Designing a minibinder against GroES

How can a helical protein grip a surface where oily side chains, exposed backbone and charged groups lie side by side? That is the problem posed by this site on the co-chaperonin GroES from Synechococcales. Its strands carry leucine, valine and proline, with glutamates and lysines nearby. Covering nonpolar groups is generally favorable, but polar groups that lose their water need new partners.

The target sequence is: MAAVSLTVSTVKPLGDRVFVKVSDSDEKTAGGILLPDTAQEKPQVGEVVQVGPGKRNDDGTRQSPEVSVGDQVLYSKYAGTDIKLGGNEFVLLSEKDILAIVH

The starting binder, a helical protein of 83 residues, is: SLSKEDERYVRKLLKLLRQMRYVMKEGEMPKYFKLFERAYKTFERRARRIGASPKMLRVLREFRRTLEREKKLMEEEEKKKNQ

The predicted pose of the binder on its target:
Amino acid sequence: MAAVSLTVSTVKPLGDRVFVKVSDSDEKTAGGILLPDTAQEKPQVGEVVQVGPGKRNDDGTRQSPEVSVGDQVLYSKYAGTDIKLGGNEFVLLSEKDILAIVH
Amino acid sequence: SLSKEDERYVRKLLKLLRQMRYVMKEGEMPKYFKLFERAYKTFERRARRIGASPKMLRVLREFRRTLEREKKLMEEEEKKKNQ
């Protein structure tokens, strides 16, 4: 049932997950998706659009996320789970997949 | 503790270094240089704020040296094009 109208506000990441809008994602089609095995090392940039509550520590407390909505982040291409909403591409990443906050 | 957080960021910086080496091999550093420079500064600022292990400092140094070498190469190529 594709009639479910998912938007950014309806995706609520759990734990340390971060919802990121992918920037310049068309390189996947233009450069050929079947690149050599090192293609996983290609940098990707995106904008954080939702942030989970943080990873639960062993003592039950939460480790605060280091990213905020609106941050530009660098992550590894093909990391996380790709999600398409309304013609836009997003990726659901774990905190470990986010390598750096960039401007 | 600091050592656990330090190891997490060491792994992130090592992944970034691999990304930069891939971009270098593909001849795409002019396209990505500023991205890597900004990422490096994020790690450098964190190290200043909360400290860094000797291992983190070694990886930071390698990353910085790689950026400086690539910057010089790009500047020399720009000079050739302007001659």

The structures and binding effects described here may be plausible, but all are computed rather than measured. Each variant is made from the baseline, the best design so far, and compared with it. Mutations always refer to the binder.

Problem: Binder Tyr22, in the first helix, rests against target Thr38, Glu41 and Lys42. What does Y22R do?

Solution: It is predicted to weaken binding greatly and is dropped. No reliable bound arrangement emerges. Arginine could in principle pair with target Glu41, but it may be a poor substitute for a broad ring lying along this loop.

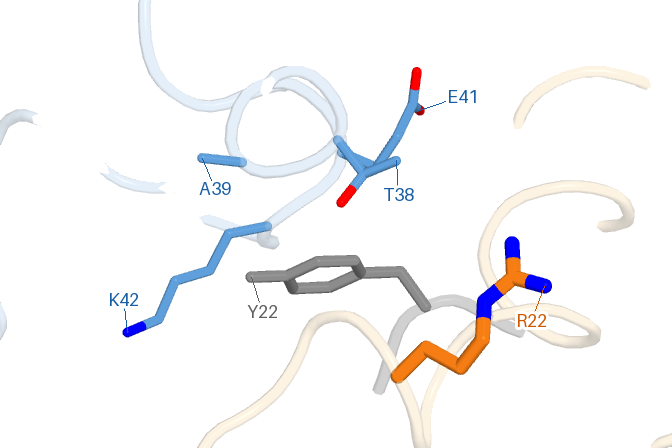
Y22R is overlaid on the baseline pose near target Thr38, Glu41 and Lys42, with the old side chain gray, the new one orange and target residues blue. In every panel, a dashed line is a polar contact in that particular model; a bond that most other predictions lack is treated as absent in the text.

Problem: Binder Glu5 hydrogen-bonds to target Gln63 and sits near the like charge of Glu66, while binder Tyr22 lies along the loop. How does E5D/Y22E fare?

Solution: Predicted affinity decreases, so the baseline stays. Neither new residue holds a steady target contact, although binder Glu26 and Glu28 gain salt bridges to target Lys42. These apparently fail to repay the lost ring packing and hydrogen bond, whose separate costs are unknown.

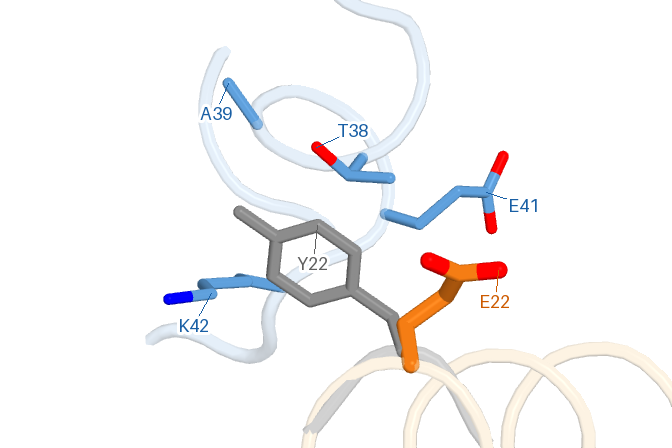
Y22E is shown with target Thr38, Glu41 and Lys42.

Problem: Binder Lys12 hydrogen-bonds to the backbone of target Glu95 and Ile98, forms a salt bridge with Glu95 and touches Leu99. Binder Phe43, in the second helix, also touches that leucine. What follows from K12D/F43G?

Solution: The pair is predicted to be very harmful and is discarded, with no dependable complex to inspect. Aspartate probably repels target Glu95, while glycine removes packing and may loosen the helix. Either could account for the loss.

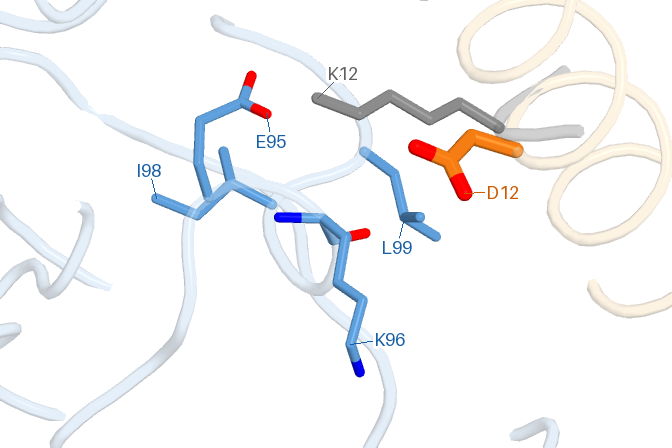
K12D is overlaid on the baseline pose beside target Glu95, Ile98 and Leu99.

Problem: Binder Phe43 leans on target Leu99, whereas binder Met56, in the third helix, has no steady target contact. What about F43H/M56Y?

Solution: Predicted affinity increases, and this becomes the baseline. Binder His43 hydrogen-bonds to the backbone of target Leu99, while Tyr56 stays off the interface. Binder Lys12 also gains packing against target Ile98, and binder Arg46 a salt bridge to target Glu66. Satisfying a backbone polar group is a plausible benefit, but neither mutation is tested alone.

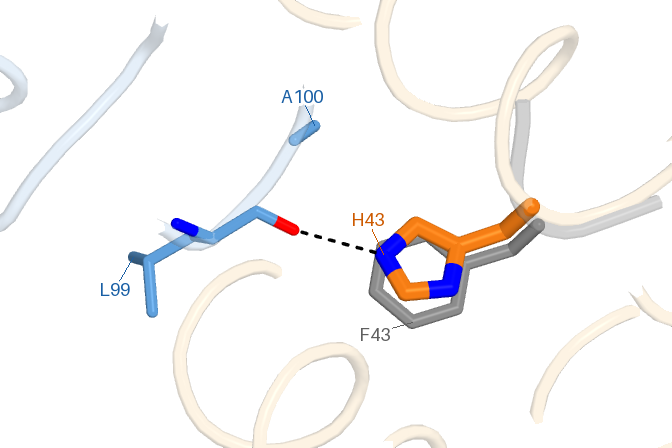
F43H is shown with target Leu99 and Ala100.

Problem: Binder Arg18 lies against target Glu41 and forms a salt bridge with it. What is the effect of R18N?

Solution: It is predicted to be harmless but offers no gain and is not kept. Asn18 only grazes target Thr38. Binder Gln19 gains a hydrogen bond to target Glu41, binder Tyr22 meets target Gln40, and binder Val23 shifts from target Pro43 to Lys42. These adjustments may offset the missing salt bridge.

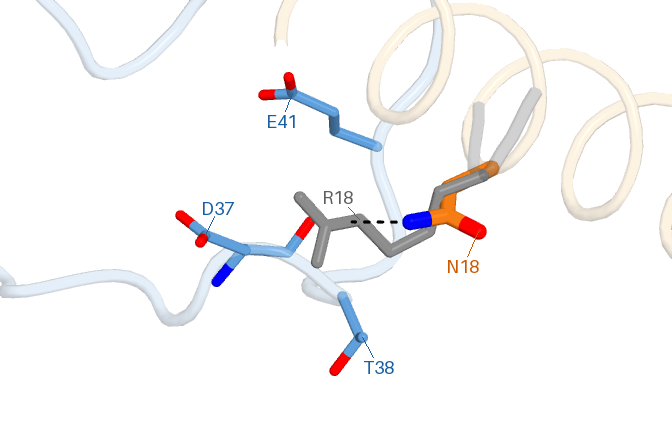
R18N is shown with target Asp37, Thr38 and Glu41.

Problem: In this baseline, binder Gln19 sits against target Pro43. What happens with Q19N?

Solution: Predicted affinity decreases sharply, and glutamine stays. The binder cannot be placed with confidence. Asparagine retains the amide but is a carbon shorter, so it may lose packing and leave its polar end poorly positioned.

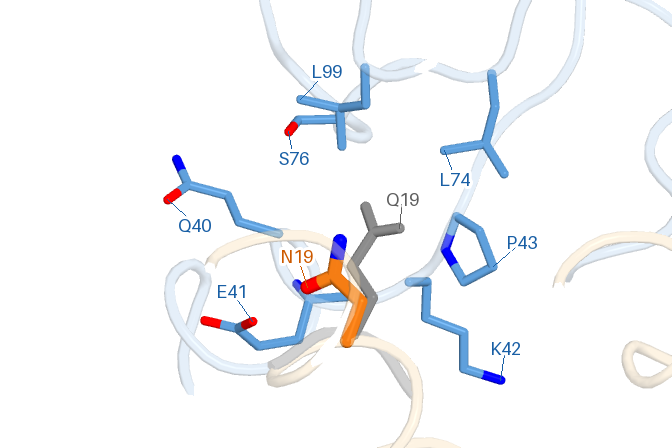
Q19N is overlaid on the baseline pose near target Glu41, Pro43 and Leu74.

Problem: Binder Arg38 contacts target Val102, and binder Ala39 just brushes target Ala100 and Val102. How does R38I/A39W compare?

Solution: It is expected to hurt badly and is rejected. No trustworthy binding mode appears. Tryptophan may be too large for the space around alanine, though the isoleucine could also contribute.

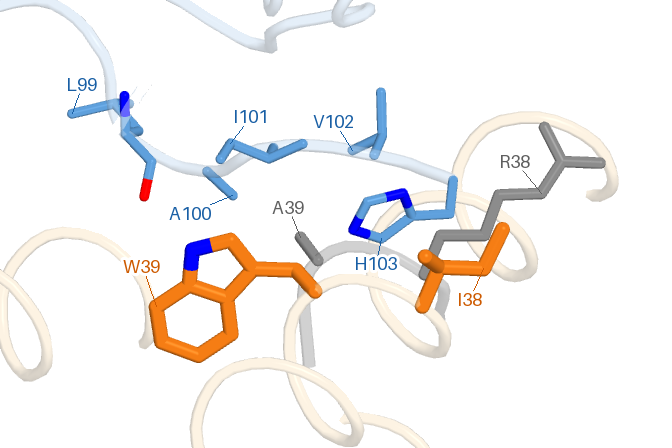
R38I/A39W is overlaid on the baseline pose along target Leu99 through His103.

Problem: Binder Gln19 still touches target Pro43. What does an aromatic ring do there, in Q19Y?

Solution: It is predicted to weaken binding greatly and is set aside. Tyr19 reaches the target's Leu35 and Pro43. Binder Tyr22 gains a hydrogen bond to target Thr38 but loses its packing against Glu41 and Lys42, and binder Val23 leaves target Pro43. The rigid ring seems to make its contacts at its neighbors' expense.

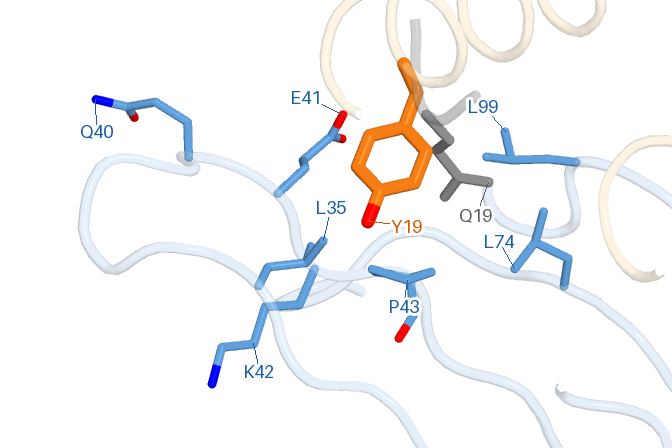
Q19Y is shown with target Leu35, Glu41, Lys42 and Pro43.

Problem: Binder Lys12 makes polar bonds to target Glu95 and Ile98 and lies against Lys96, Ile98 and Leu99. Binder Leu35 covers target Val45, Leu74 and Val102. What does K12L/L35I do?

Solution: Predicted affinity decreases steeply, and the baseline stands. The bound arrangement is uncertain. Leucine cannot supply lysine's charge or side-chain hydrogen bonds, which is a likely cause, but this variant alone cannot separate the mutations.

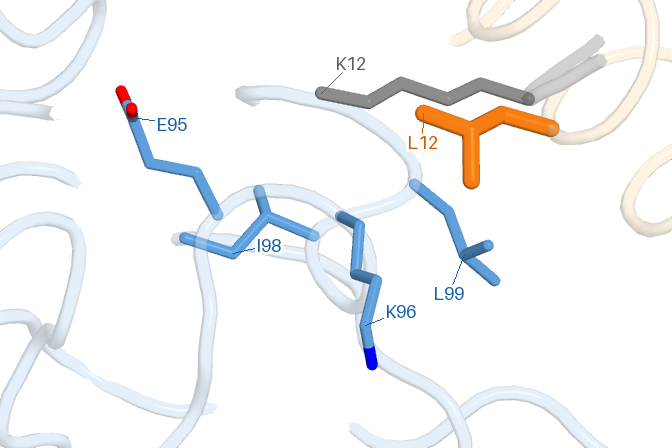
K12L is shown with target Glu95, Lys96, Ile98 and Leu99.

Problem: Binder Arg8 forms salt bridges with target Glu66 and Glu95, and binder Leu35 occupies the nonpolar patch around target Val45. What comes of R8M/L35T?

Solution: This pair is predicted to be very harmful and is not adopted. No convincing complex emerges. Methionine removes a charge between two acids, and threonine offers less nonpolar surface, so both are possible causes.

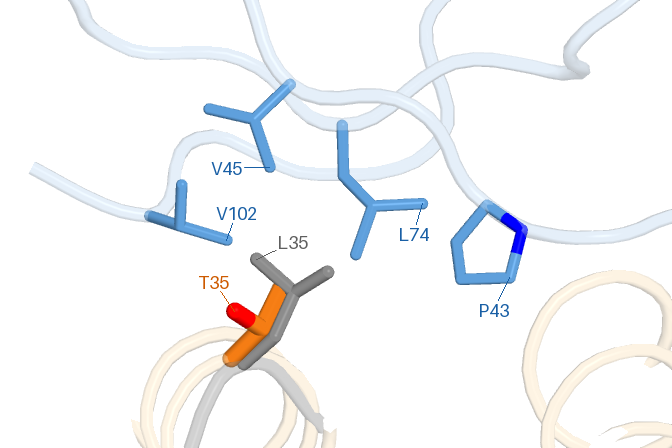
L35T is shown with target Val45, Leu74 and Val102.

Problem: Binder Leu35 touches target Val45, Leu74 and Val102. What does L35I do alone?

Solution: Predicted affinity is essentially unchanged, and leucine is retained. Ile35 keeps target Val45 and Leu74 but loses Val102, while binder Phe36 gains contact with target Leu74. This tolerance suggests that K12L drives the loss in K12L/L35I, although the mutations might interact.

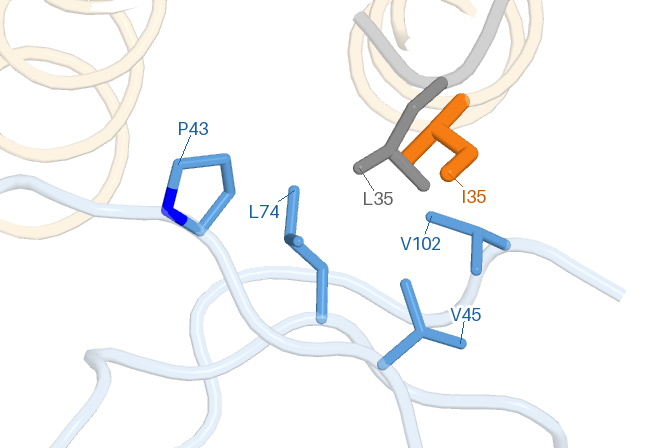
L35I is shown with target Val45, Leu74 and Val102.

Problem: Binder Gln19 has target Pro43 as its packing partner. How does Q19M fare?

Solution: It is predicted to strengthen binding and joins F43H/M56Y in the baseline. Met19 contacts target Glu41, Pro43, Leu74, Ser76 and Leu99. A long, flexible, nonpolar chain probably fits this space in a way that short asparagine, polar glutamine and bulky tyrosine cannot.

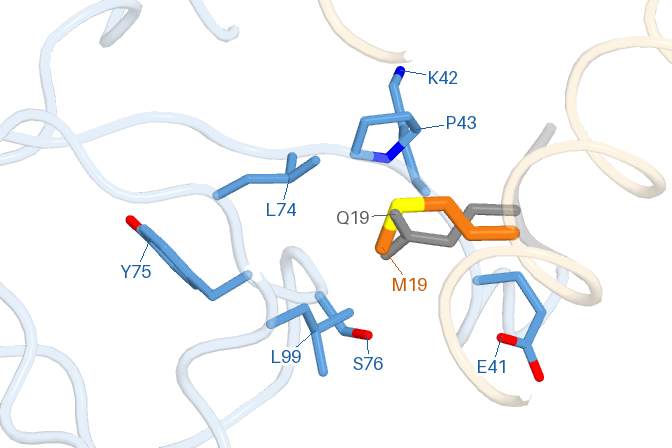
Q19M is shown with target Glu41, Pro43, Leu74, Ser76 and Leu99.

Problem: Binder Val23 rests on target Pro43. What happens with V23T?

Solution: The mutation is predicted to be harmless, and the baseline is unchanged. Thr23 only skims the proline. Threonine resembles valine in shape, with a hydroxyl replacing a methyl, and the packing it gives up appears to matter little.

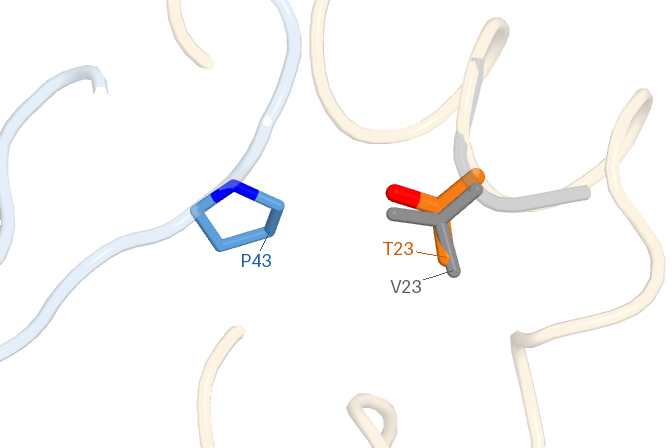
V23T is shown with target Pro43.

Problem: Binder Arg38 lies against target Val102, and binder His43 hydrogen-bonds to the backbone of target Leu99. What does R38N/H43Y do?

Solution: Predicted binding stays about level, and neither mutation is kept. Asn38 has no steady contact, but Tyr43 preserves the backbone bond. Binder Lys4 gains a salt bridge to target Asp58, while binder Arg8, Lys12 and Leu16 lose packing against target Glu95, Ile98 and Leu74, respectively. The preserved bond and new charge pair may cushion these losses.

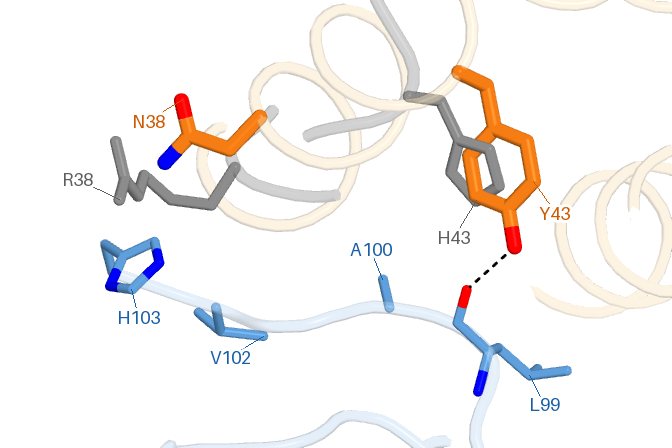
R38N/H43Y is shown with target Leu99, Ala100, Val102 and His103.

Problem: Binder Tyr22 now lies against target Ala39, Glu41 and Lys42. The binder's own Ala39 lightly touches target Leu74, Ala100 and Val102. What follows from Y22V/A39F?

Solution: It is expected to hurt severely and is discarded. With no reliable pose, the cause is uncertain. Valine may cover too little of the loop, phenylalanine may crowd the target's strands, or both.

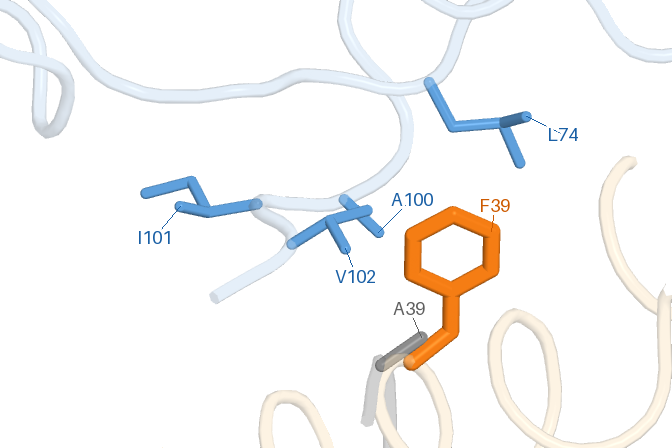
A39F is shown with target Leu74, Ala100 and Val102.

Problem: Binder Tyr9 touches and hydrogen-bonds to target Glu66, and binder Leu35 meets target Val45, Leu74 and Val102. How does Y9H/L35D compare?

Solution: Predicted affinity hardly moves, so the baseline stays. His9 keeps the hydrogen bond, Asp35 retains contact with target Val45, and binder Phe36 picks up target Leu74. A charge beside a nonpolar patch is usually costly, and the contacts only partly explain the tolerance. It casts suspicion on R8M in the earlier R8M/L35T.

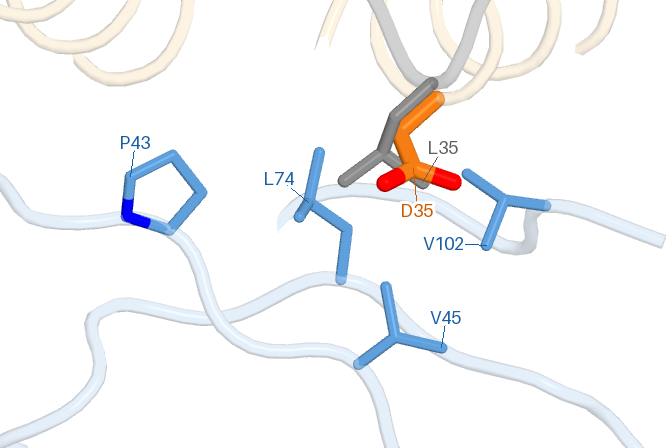
L35D is shown with target Val45, Leu74 and Val102.

Problem: Binder Arg38 leans on target Val102. What is the effect of R38V?

Solution: It is predicted to be neutral and is not carried forward. Val38 still touches that valine, while binder Met19 loses contact with target Glu41. The arginine's charge appears dispensable here.

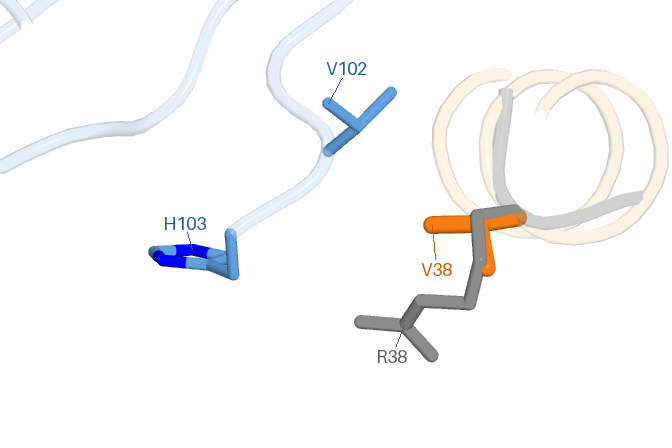
R38V is shown with target Val102 and His103.

The best design overall carries Q19M/F43H/M56Y. It has a confidently modelled interface and is predicted to bind far more strongly than the starting design.

Its sequence is: SLSKEDERYVRKLLKLLRMMRYVMKEGEMPKYFKLFERAYKTHERRARRIGASPKYLRVLREFRRTLEREKKLMEEEEKKKNQ

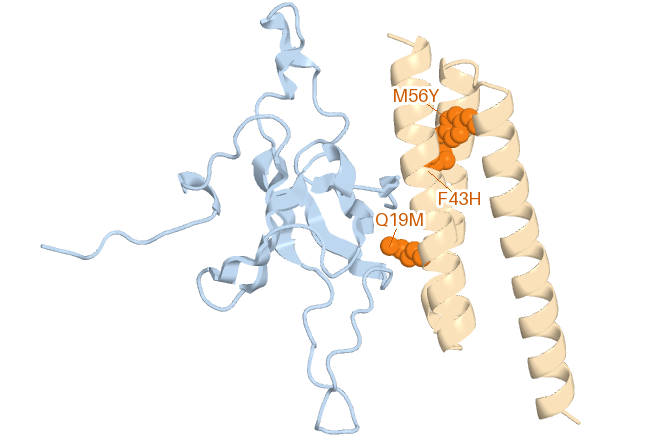
The final complex has the target in pale blue and the binder in pale orange, with side chains that differ from the start as orange spheres.

What does this target want from a binder? The predictions favor positive charge facing target Glu66 and Glu95, supplied by binder Arg8, Lys12 and Arg46, with Lys12 also bonding to the target backbone. Every variant replacing Arg8 or Lys12 is predicted to bind far more weakly, though each carries a second mutation.

Farther along the first helix, the predictions favor flexible, nonpolar methionine at binder position 19, reaching target Pro43, Leu74 and Leu99, and tyrosine at position 22, along target Glu41 and Lys42. On the second helix, position 43 appears suited to a ring that can hydrogen-bond to the backbone of target Leu99, either histidine or tyrosine. The contribution of binder Tyr56 remains unresolved.

Binder positions 9, 18, 23, 35 and 38 accept some substitutions without predicted gain. The predictions argue against asparagine or tyrosine at 19, against giving up the ring at 22 and against removing the positive charges at 8 and 12. They also suggest keeping position 39 small, although large rings there are tested only alongside other mutations.